# Nanobody designs against adenosylmethionine-8-amino-7-oxononanoate aminotransferase

Target, from Planctomycetota: MAAKITGSVVDISPSGDLITDLTAERLVGIGHSEETKIVVDDEFETFGIYGPEHQQPEMTLIAILEDGQPLRLHLVSDSASMMLGVKKGAPVQVH

Starting nanobody, numbered sequentially: QVQLVESGGGLVQPGGSLRLSCAASGSIYSINIMGWYRQAPGEQRESVASMSSSGRELYADSVKGRFTISRDNAKNTVALQMNSLKPEDTAVYYCHAFVREDPQTIFYWGQGTQVTVSS

Computed backbone of the complex, before any changes:
Amino acid sequence: MAAKITGSVVDISPSGDLITDLTAERLVGIGHSEETKIVVDDEFETFGIYGPEHQQPEMTLIAILEDGQPLRLHLVSDSASMMLGVKKGAPVQVH
Amino acid sequence: QVQLVESGGGLVQPGGSLRLSCAASGSIYSINIMGWYRQAPGEQRESVASMSSSGRELYADSVKGRFTISRDNAKNTVALQMNSLKPEDTAVYYCHAFVREDPQTIFYWGQGTQVTVSS
């Protein structure tokens, strides 16, 4: 059975990133590969967990895990919050 | 690869109406969001309206009450009904879609359709 962790969006950054309460410690049991699935607001899917120095194309939704910071959802060169219509409190699942 | 094709733009007088349509085609696993943004010359792109696959709608404040978005999930199409048009609505309107292409999820946009509101 695949592991599953549920958190939520707890803040929106000035640039529109969705800041979650999913710390690296909470994600220990989840594989951090390109097949790791992240579902935002029960609807919006993306795959993979990246570092802050990713090289993903513009307009790609990615999950970023950076040392000392919780997982965040980032839309490259744009606002994830605005483009997805996602607000604080939205559920976030990682499989 | 996904292609978005817009139609329905044109020249209209202030107070008039237009209906934009957009169809997505190509190798599509799923589409989470379809919607519209616009850009006037020399200005930053502005998100106009979007709709998720579950029907959640989002509108820019500048168009609320005048524009209505609709979506047909079976045909992968989205439409924007634009009423009470104003000169400030003049822009190129781009369809956009949030598309799953394994392993990434990417927003695509079309080539744009011109909307001109002028007497």

All structures and outcomes here were computed, so the comparisons reflect predictions rather than measured affinities.

## Q104F + F107Y

In the nanobody's CDR3, Gln104 hydrogen-bonded to target Gln56, while Phe107 paired its backbone with target Met59 and nestled among Met59, Leu75, Met83 and Leu84. The design was predicted to bind more weakly than the starting template. It could not be placed reliably, but losing a hydrogen bond or pushing a hydroxyl into hydrophobic surroundings could have been responsible.

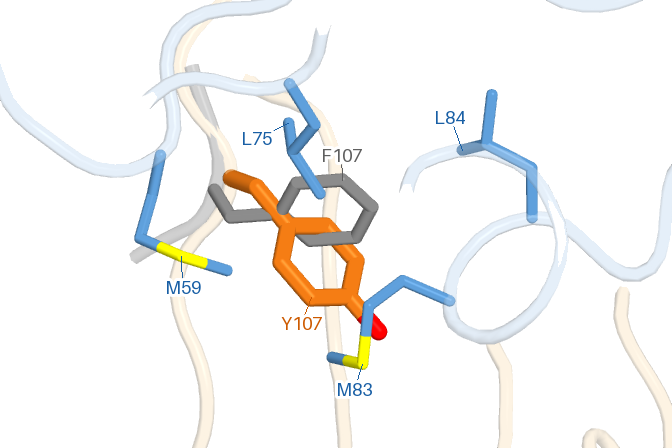
F107Y beside target Met59, Leu75, Met83 and Leu84, with the old side chain gray, the new one orange and the target blue. Throughout, dashed lines are the polar contacts of just the one model drawn; the discussion ignores those that don't recur across predictions.

## R100Q

Arg100 of CDR3 lay against target Phe47. With glutamine there, predicted binding was essentially unchanged. Gln100 only grazed target Glu45 and Phe47, suggesting that the arginine's packing contributed little.

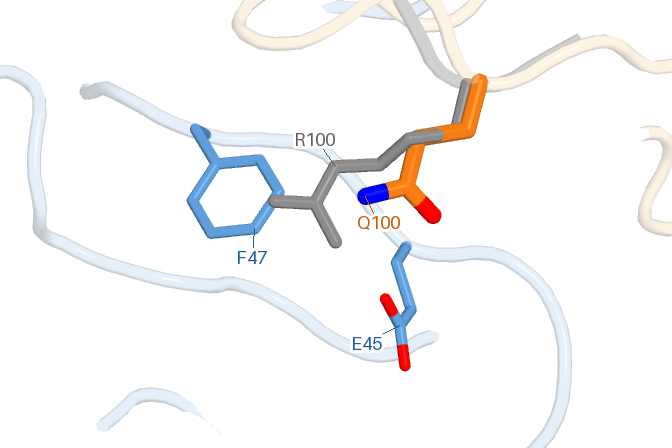
R100Q near target Glu45 and Phe47.

## T105A

Thr105 of CDR3 formed a backbone hydrogen bond with target Leu61. The alanine design was predicted to bind more tightly and became the template. The bond persisted, and nanobody Leu58 gained contact with target Gly85. A smaller side chain may have let the backbones settle together more comfortably.

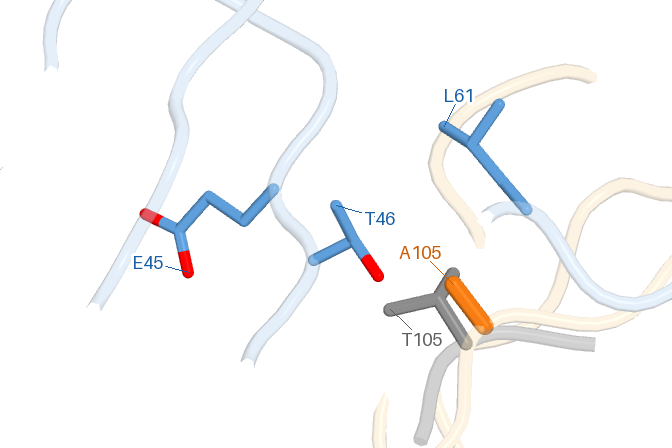
T105A with target Glu45, Thr46 and Leu61.

## L58S + F107L

Leu58 of CDR2 touched target Gly85, and Phe107 occupied the hydrophobic patch around target Met59. Predicted binding was weaker than the template's. No dependable structure emerged, though both changes removed nonpolar surface that had probably helped packing.

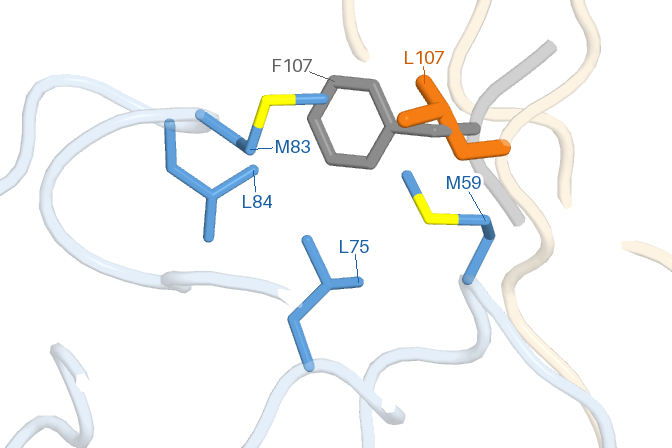
F107L with target Met59, Leu75, Met83 and Leu84.

## S52G + F107N

Ser52 of CDR2 touched and hydrogen-bonded to target Glu43, while Phe107 contacted the hydrophobic patch. This pair was predicted to bind much more weakly, and its position on the target was uncertain. Glycine lacks serine's hydroxyl, and asparagine's polar amide probably suited the methionines and leucines poorly.

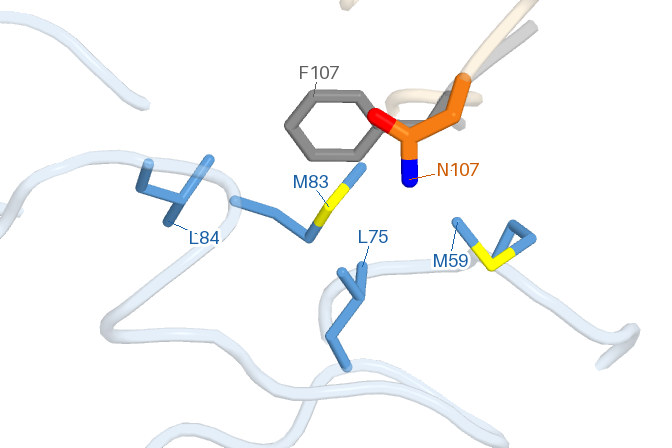
F107N with target Met59, Leu75, Met83 and Leu84.

## N32Y + I33L

In CDR1, Asn32 only brushed target Glu43 and Phe44 in the template, while Ile33 rested on target Phe44 and Leu84. Much tighter binding was predicted, making this the new template. Tyr32 lay against target Phe44 and Glu45 and hydrogen-bonded to the latter. Leu33 kept isoleucine's partners, perhaps fitting them better because it branches farther from the backbone. This comparison could not separate the two contributions.

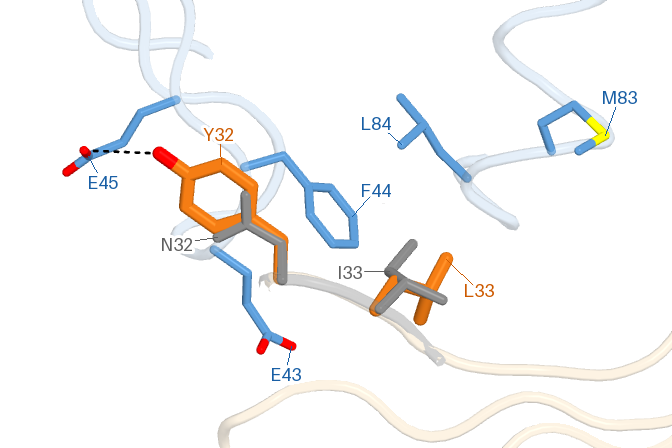
N32Y + I33L with target Glu43, Phe44, Glu45 and Leu84.

## Y32F + F107L

Tyr32 donated a hydrogen bond to target Glu45, and Phe107 spanned the hydrophobic patch. The design was predicted to bind far more weakly. Phe32 kept the packing but lost the bond, while Leu107 reached target Met59 and Met83 but no longer Leu75 or Leu84. New CDR3 hydrogen bonds to target Thr46 and Phe47 apparently could not compensate for the incompletely covered patch.

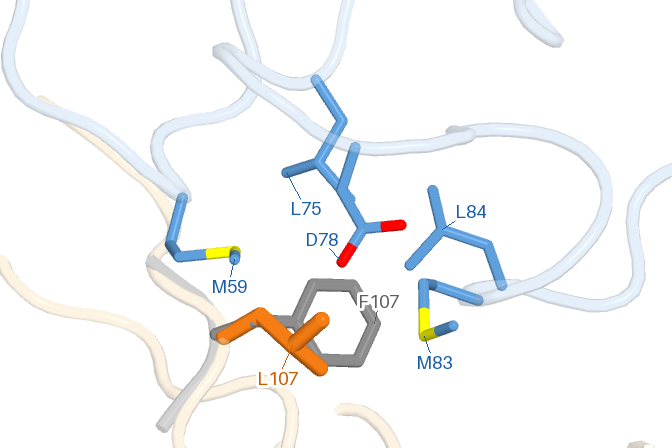
F107L with target Met59, Leu75, Met83 and Leu84.

## S52K + I106T

Ser52 hydrogen-bonded to target Glu43, and Ile106 of CDR3 covered target Met59 and Thr60. Together, the changes weakened predicted binding. Lys52 formed a salt bridge with target Asp41 and lay along Glu43 and Phe44, whereas Thr106 touched only Met59. Burying polar groups may have cost more than the new contacts returned.

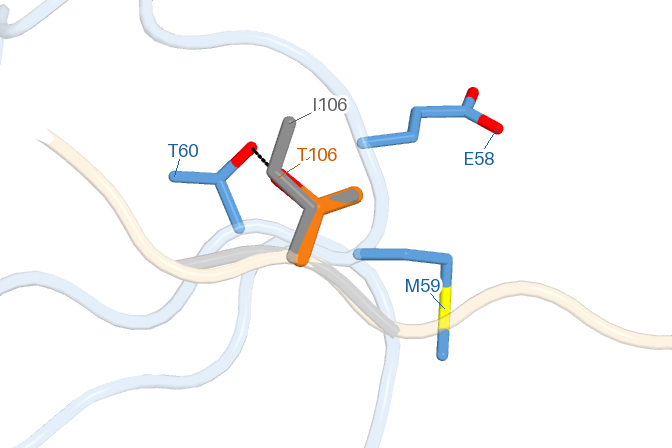
I106T beside target Glu58, Met59 and Thr60.

## Y32R + I106V

Tyr32 contacted target Phe44 and Glu45, and Ile106 contacted target Met59 and Thr60. This design was predicted to bind about as tightly as the template. Arg32 hydrogen-bonded to the backbone of target Glu43, and Val106 retained only Met59. Neither the tyrosine ring nor the Thr60 contact therefore seemed essential.

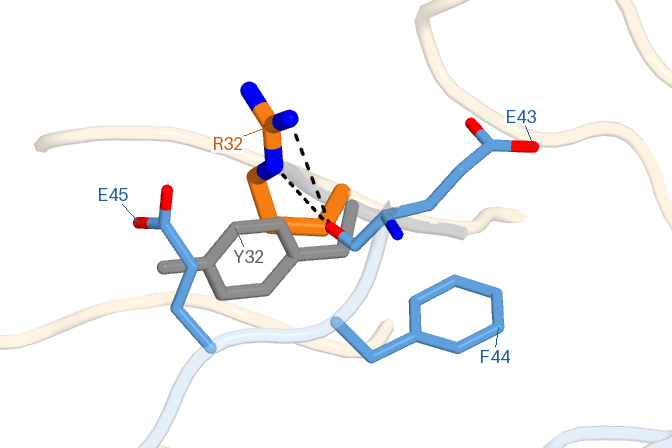
Y32R with target Glu43, Phe44 and Glu45.

## L33F + I106N

Leu33 sat against target Phe44 and Leu84, and Ile106 against target Met59 and Thr60. Predicted binding fell sharply, with no trustworthy arrangement of the complex. Phenylalanine may have crowded its site, or asparagine may have been too polar beside the methionine.

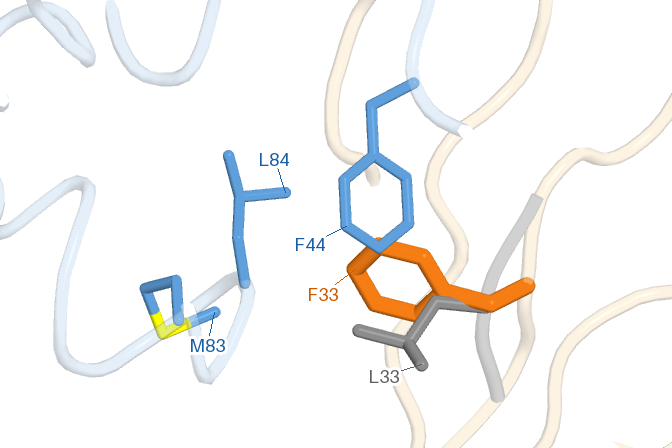
L33F among target Phe44, Met83 and Leu84.

## L33I + F107L

Leu33 and Phe107 both touched target Leu84, from CDR1 and CDR3 respectively. Replacing them gave a design predicted to bind much more weakly. Its contacts could not be modelled with confidence, but restoring isoleucine while removing the aromatic ring plausibly loosened the hydrophobic interface from both sides.

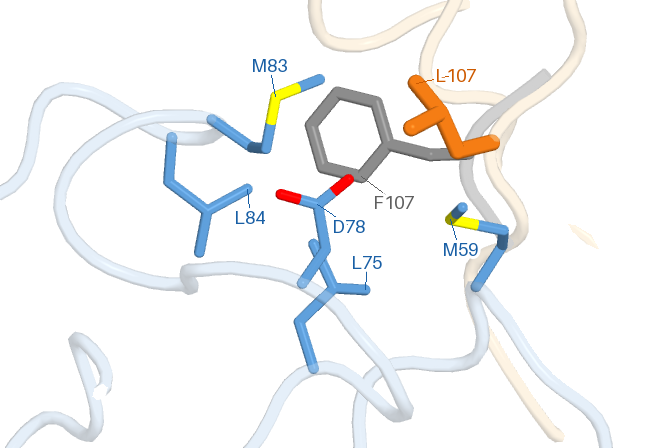
F107L near target Met59, Leu75, Met83 and Leu84.

## R100G + P103M

In this template's CDR3, Arg100 formed a salt bridge with target Glu45, and Pro103 skimmed target Phe47. The changes made little difference to predicted binding. Gly100 had no persistent contact, and nanobody Tyr32 lost its hydrogen bond, while Met103 reached target Glu35 and Phe47. Either the bonds to Glu45 were dispensable or the added packing offset their loss.

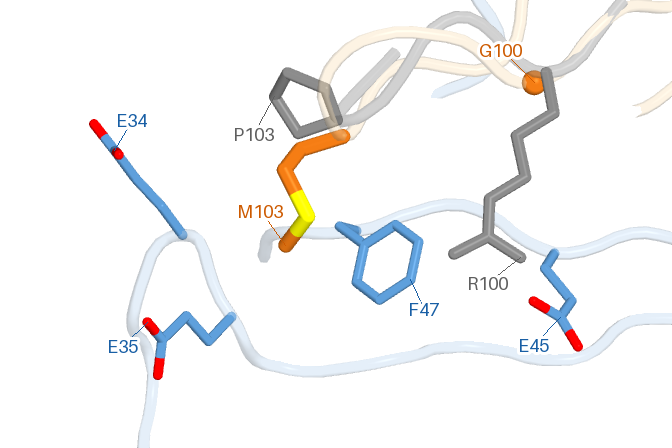
R100G + P103M with target Glu34, Glu35, Glu45 and Phe47.

## P103L + A105Y

Pro103 lay at the edge of target Phe47, and Ala105 paired its backbone with target Leu61. The design was predicted to bind more weakly. Leu103 pressed against Phe47, and Tyr105 contacted target Glu45, Thr46 and Phe47. Tyr105 also hydrogen-bonded to Glu45, which lost its bonds to nanobody Tyr32 and Arg100. The bulky ring may have disturbed its neighbours more than it helped.

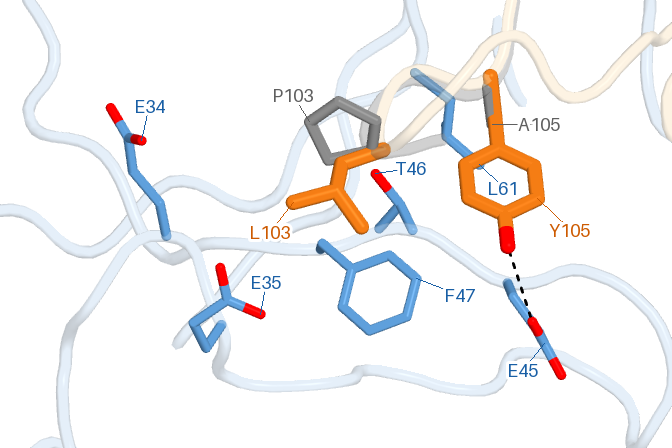
P103L + A105Y with target Glu45, Thr46, Phe47 and Leu61.

## R100H + A105D

Arg100 paired with the charge of target Glu45, and Ala105 with the backbone of target Leu61. Far weaker binding was predicted. His100 made no lasting contact, while Asp105 kept the backbone bond. Since other designs had tolerated losing Arg100, the likelier cause was aspartate's negative charge near Glu45.

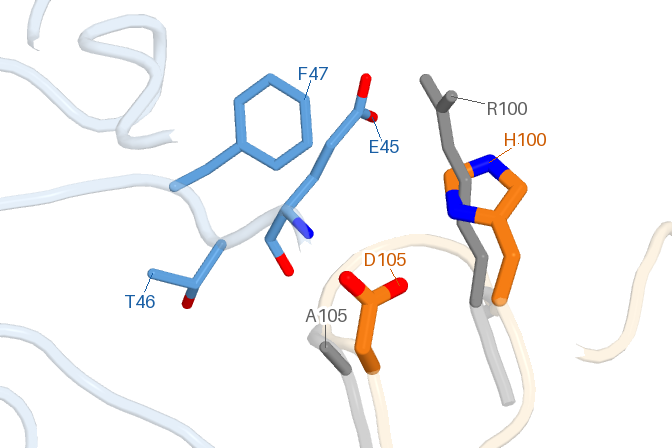
R100H + A105D near target Glu45, Thr46 and Phe47.

## Y32W + R56H

Tyr32 contacted target Phe44 and Glu45, while Arg56 of CDR2 formed salt bridges with target Asp41 and Glu43. This combination was predicted to bind much more weakly. Trp32 preserved the packing and hydrogen-bonded to the Glu43 backbone, but His56 fell out of contact and nanobody Ser54 lost its bond to Glu43. Shorter and mostly uncharged, histidine probably could not sustain this polar network.

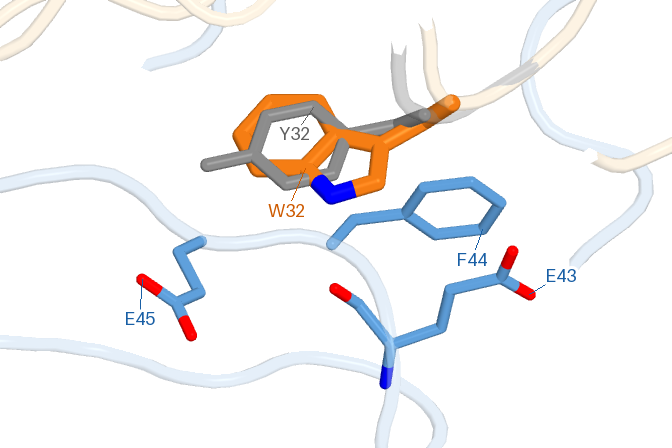
Y32W with target Glu43, Phe44 and Glu45.

## Y32S

Tyr32, which touched target Phe44 and hydrogen-bonded to Glu45, was changed alone. Predicted binding stayed about the same, although Ser32 retained only the Phe44 contact. The ring and its hydrogen bond thus appeared dispensable, pointing indirectly to Leu33 as the main source of the earlier CDR1 gain.

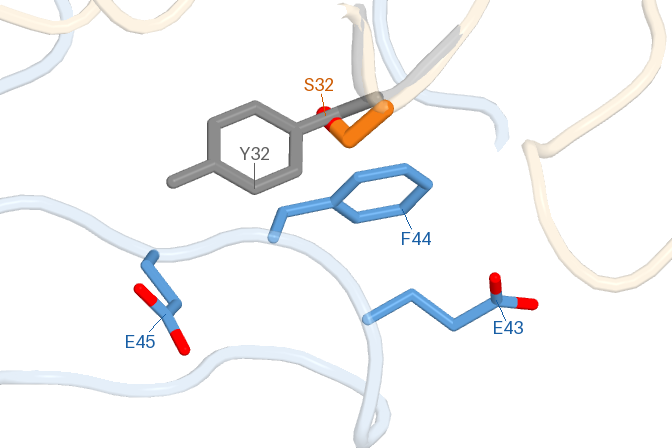
Y32S with target Glu43, Phe44 and Glu45.

## L33P + P103T

Leu33 bridged target Phe44 and Leu84, whereas Pro103 made only glancing contact with target Phe47. The design was predicted to bind far more weakly. Thr103 remained peripheral, but Pro33 touched target Glu43 and Phe44 without reaching Leu84, and nanobody Ser52 and Ser54 lost their bonds to Glu43. Proline's short, rigid ring probably disrupted both the packing and the neighbouring loop.

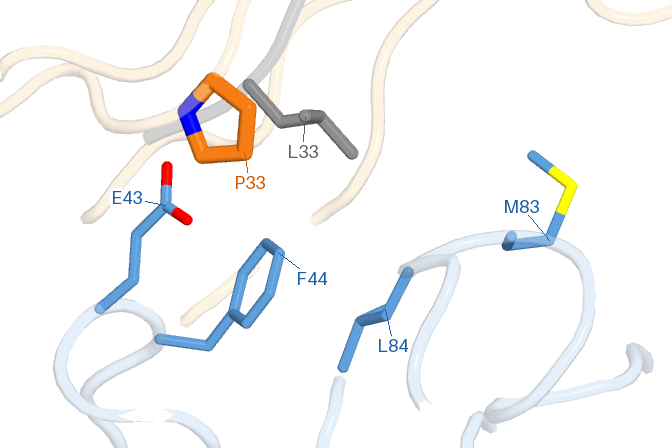
L33P with target Glu43, Phe44, Met83 and Leu84.

## F98L + P103R

Phe98 of CDR3 lay against target Phe44, Leu61 and Leu84, and Pro103 scarcely met target Phe47. Tighter binding was predicted, and both changes were kept. Leu98 retained only Phe44, Arg103 settled against Phe47, and nanobody Ile106 lost target Met59. The contacts did not readily explain the gain, though relief of crowding or added positive charge near an acidic surface may have helped.

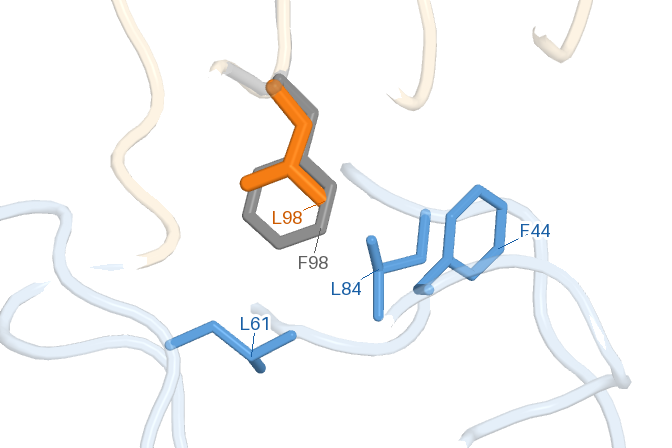
F98L with target Phe44, Leu61 and Leu84.

## The resulting design and the target's preferences

The best design carried N32Y + I33L + F98L + P103R + T105A. Its interface was modelled with confidence, and it was predicted to bind much more tightly than the starting nanobody.

Final sequence: QVQLVESGGGLVQPGGSLRLSCAASGSIYSIYLMGWYRQAPGEQRESVASMSSSGRELYADSVKGRFTISRDNAKNTVALQMNSLKPEDTAVYYCHALVREDRQAIFYWGQGTQVTVSS

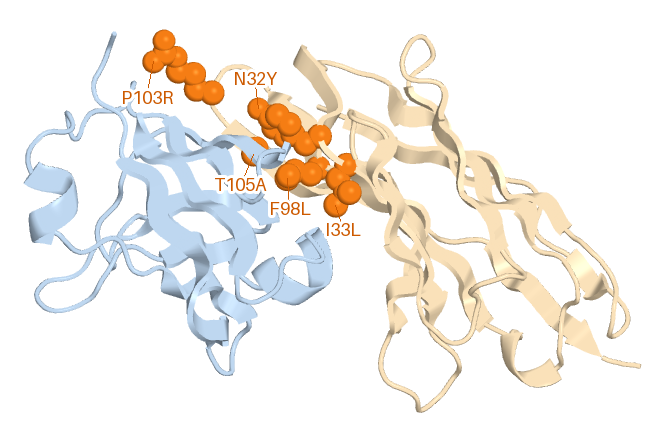
The final complex, with the target pale blue, the nanobody pale orange and side chains that differ from the start as orange spheres.

The predictions favored a hydrophobic centre, with nanobody Phe107 covering target Met59, Leu75, Met83 and Leu84, and nanobody Leu33 bridging target Phe44 and Leu84. Every design replacing Phe107 or Leu33 fared worse, although each carried a second change. Around this centre, they favored small, uncharged alanine at nanobody position 105, where the backbone paired with target Leu61, and nonpolar isoleucine or valine at 106. Nanobody Ser52, Ser54 and Arg56 supplied hydrogen-bond donors and positive charge for target Asp41 and Glu43.

Nanobody positions 32 and 100 tolerated varied side chains, and leucine at 98 and arginine at 103 were favored as a pair. The predictions argued against smaller or polar residues at 107, proline or an aromatic ring at 33, bulk or negative charge at 105, polar residues at 106, and giving up the arginine at 56.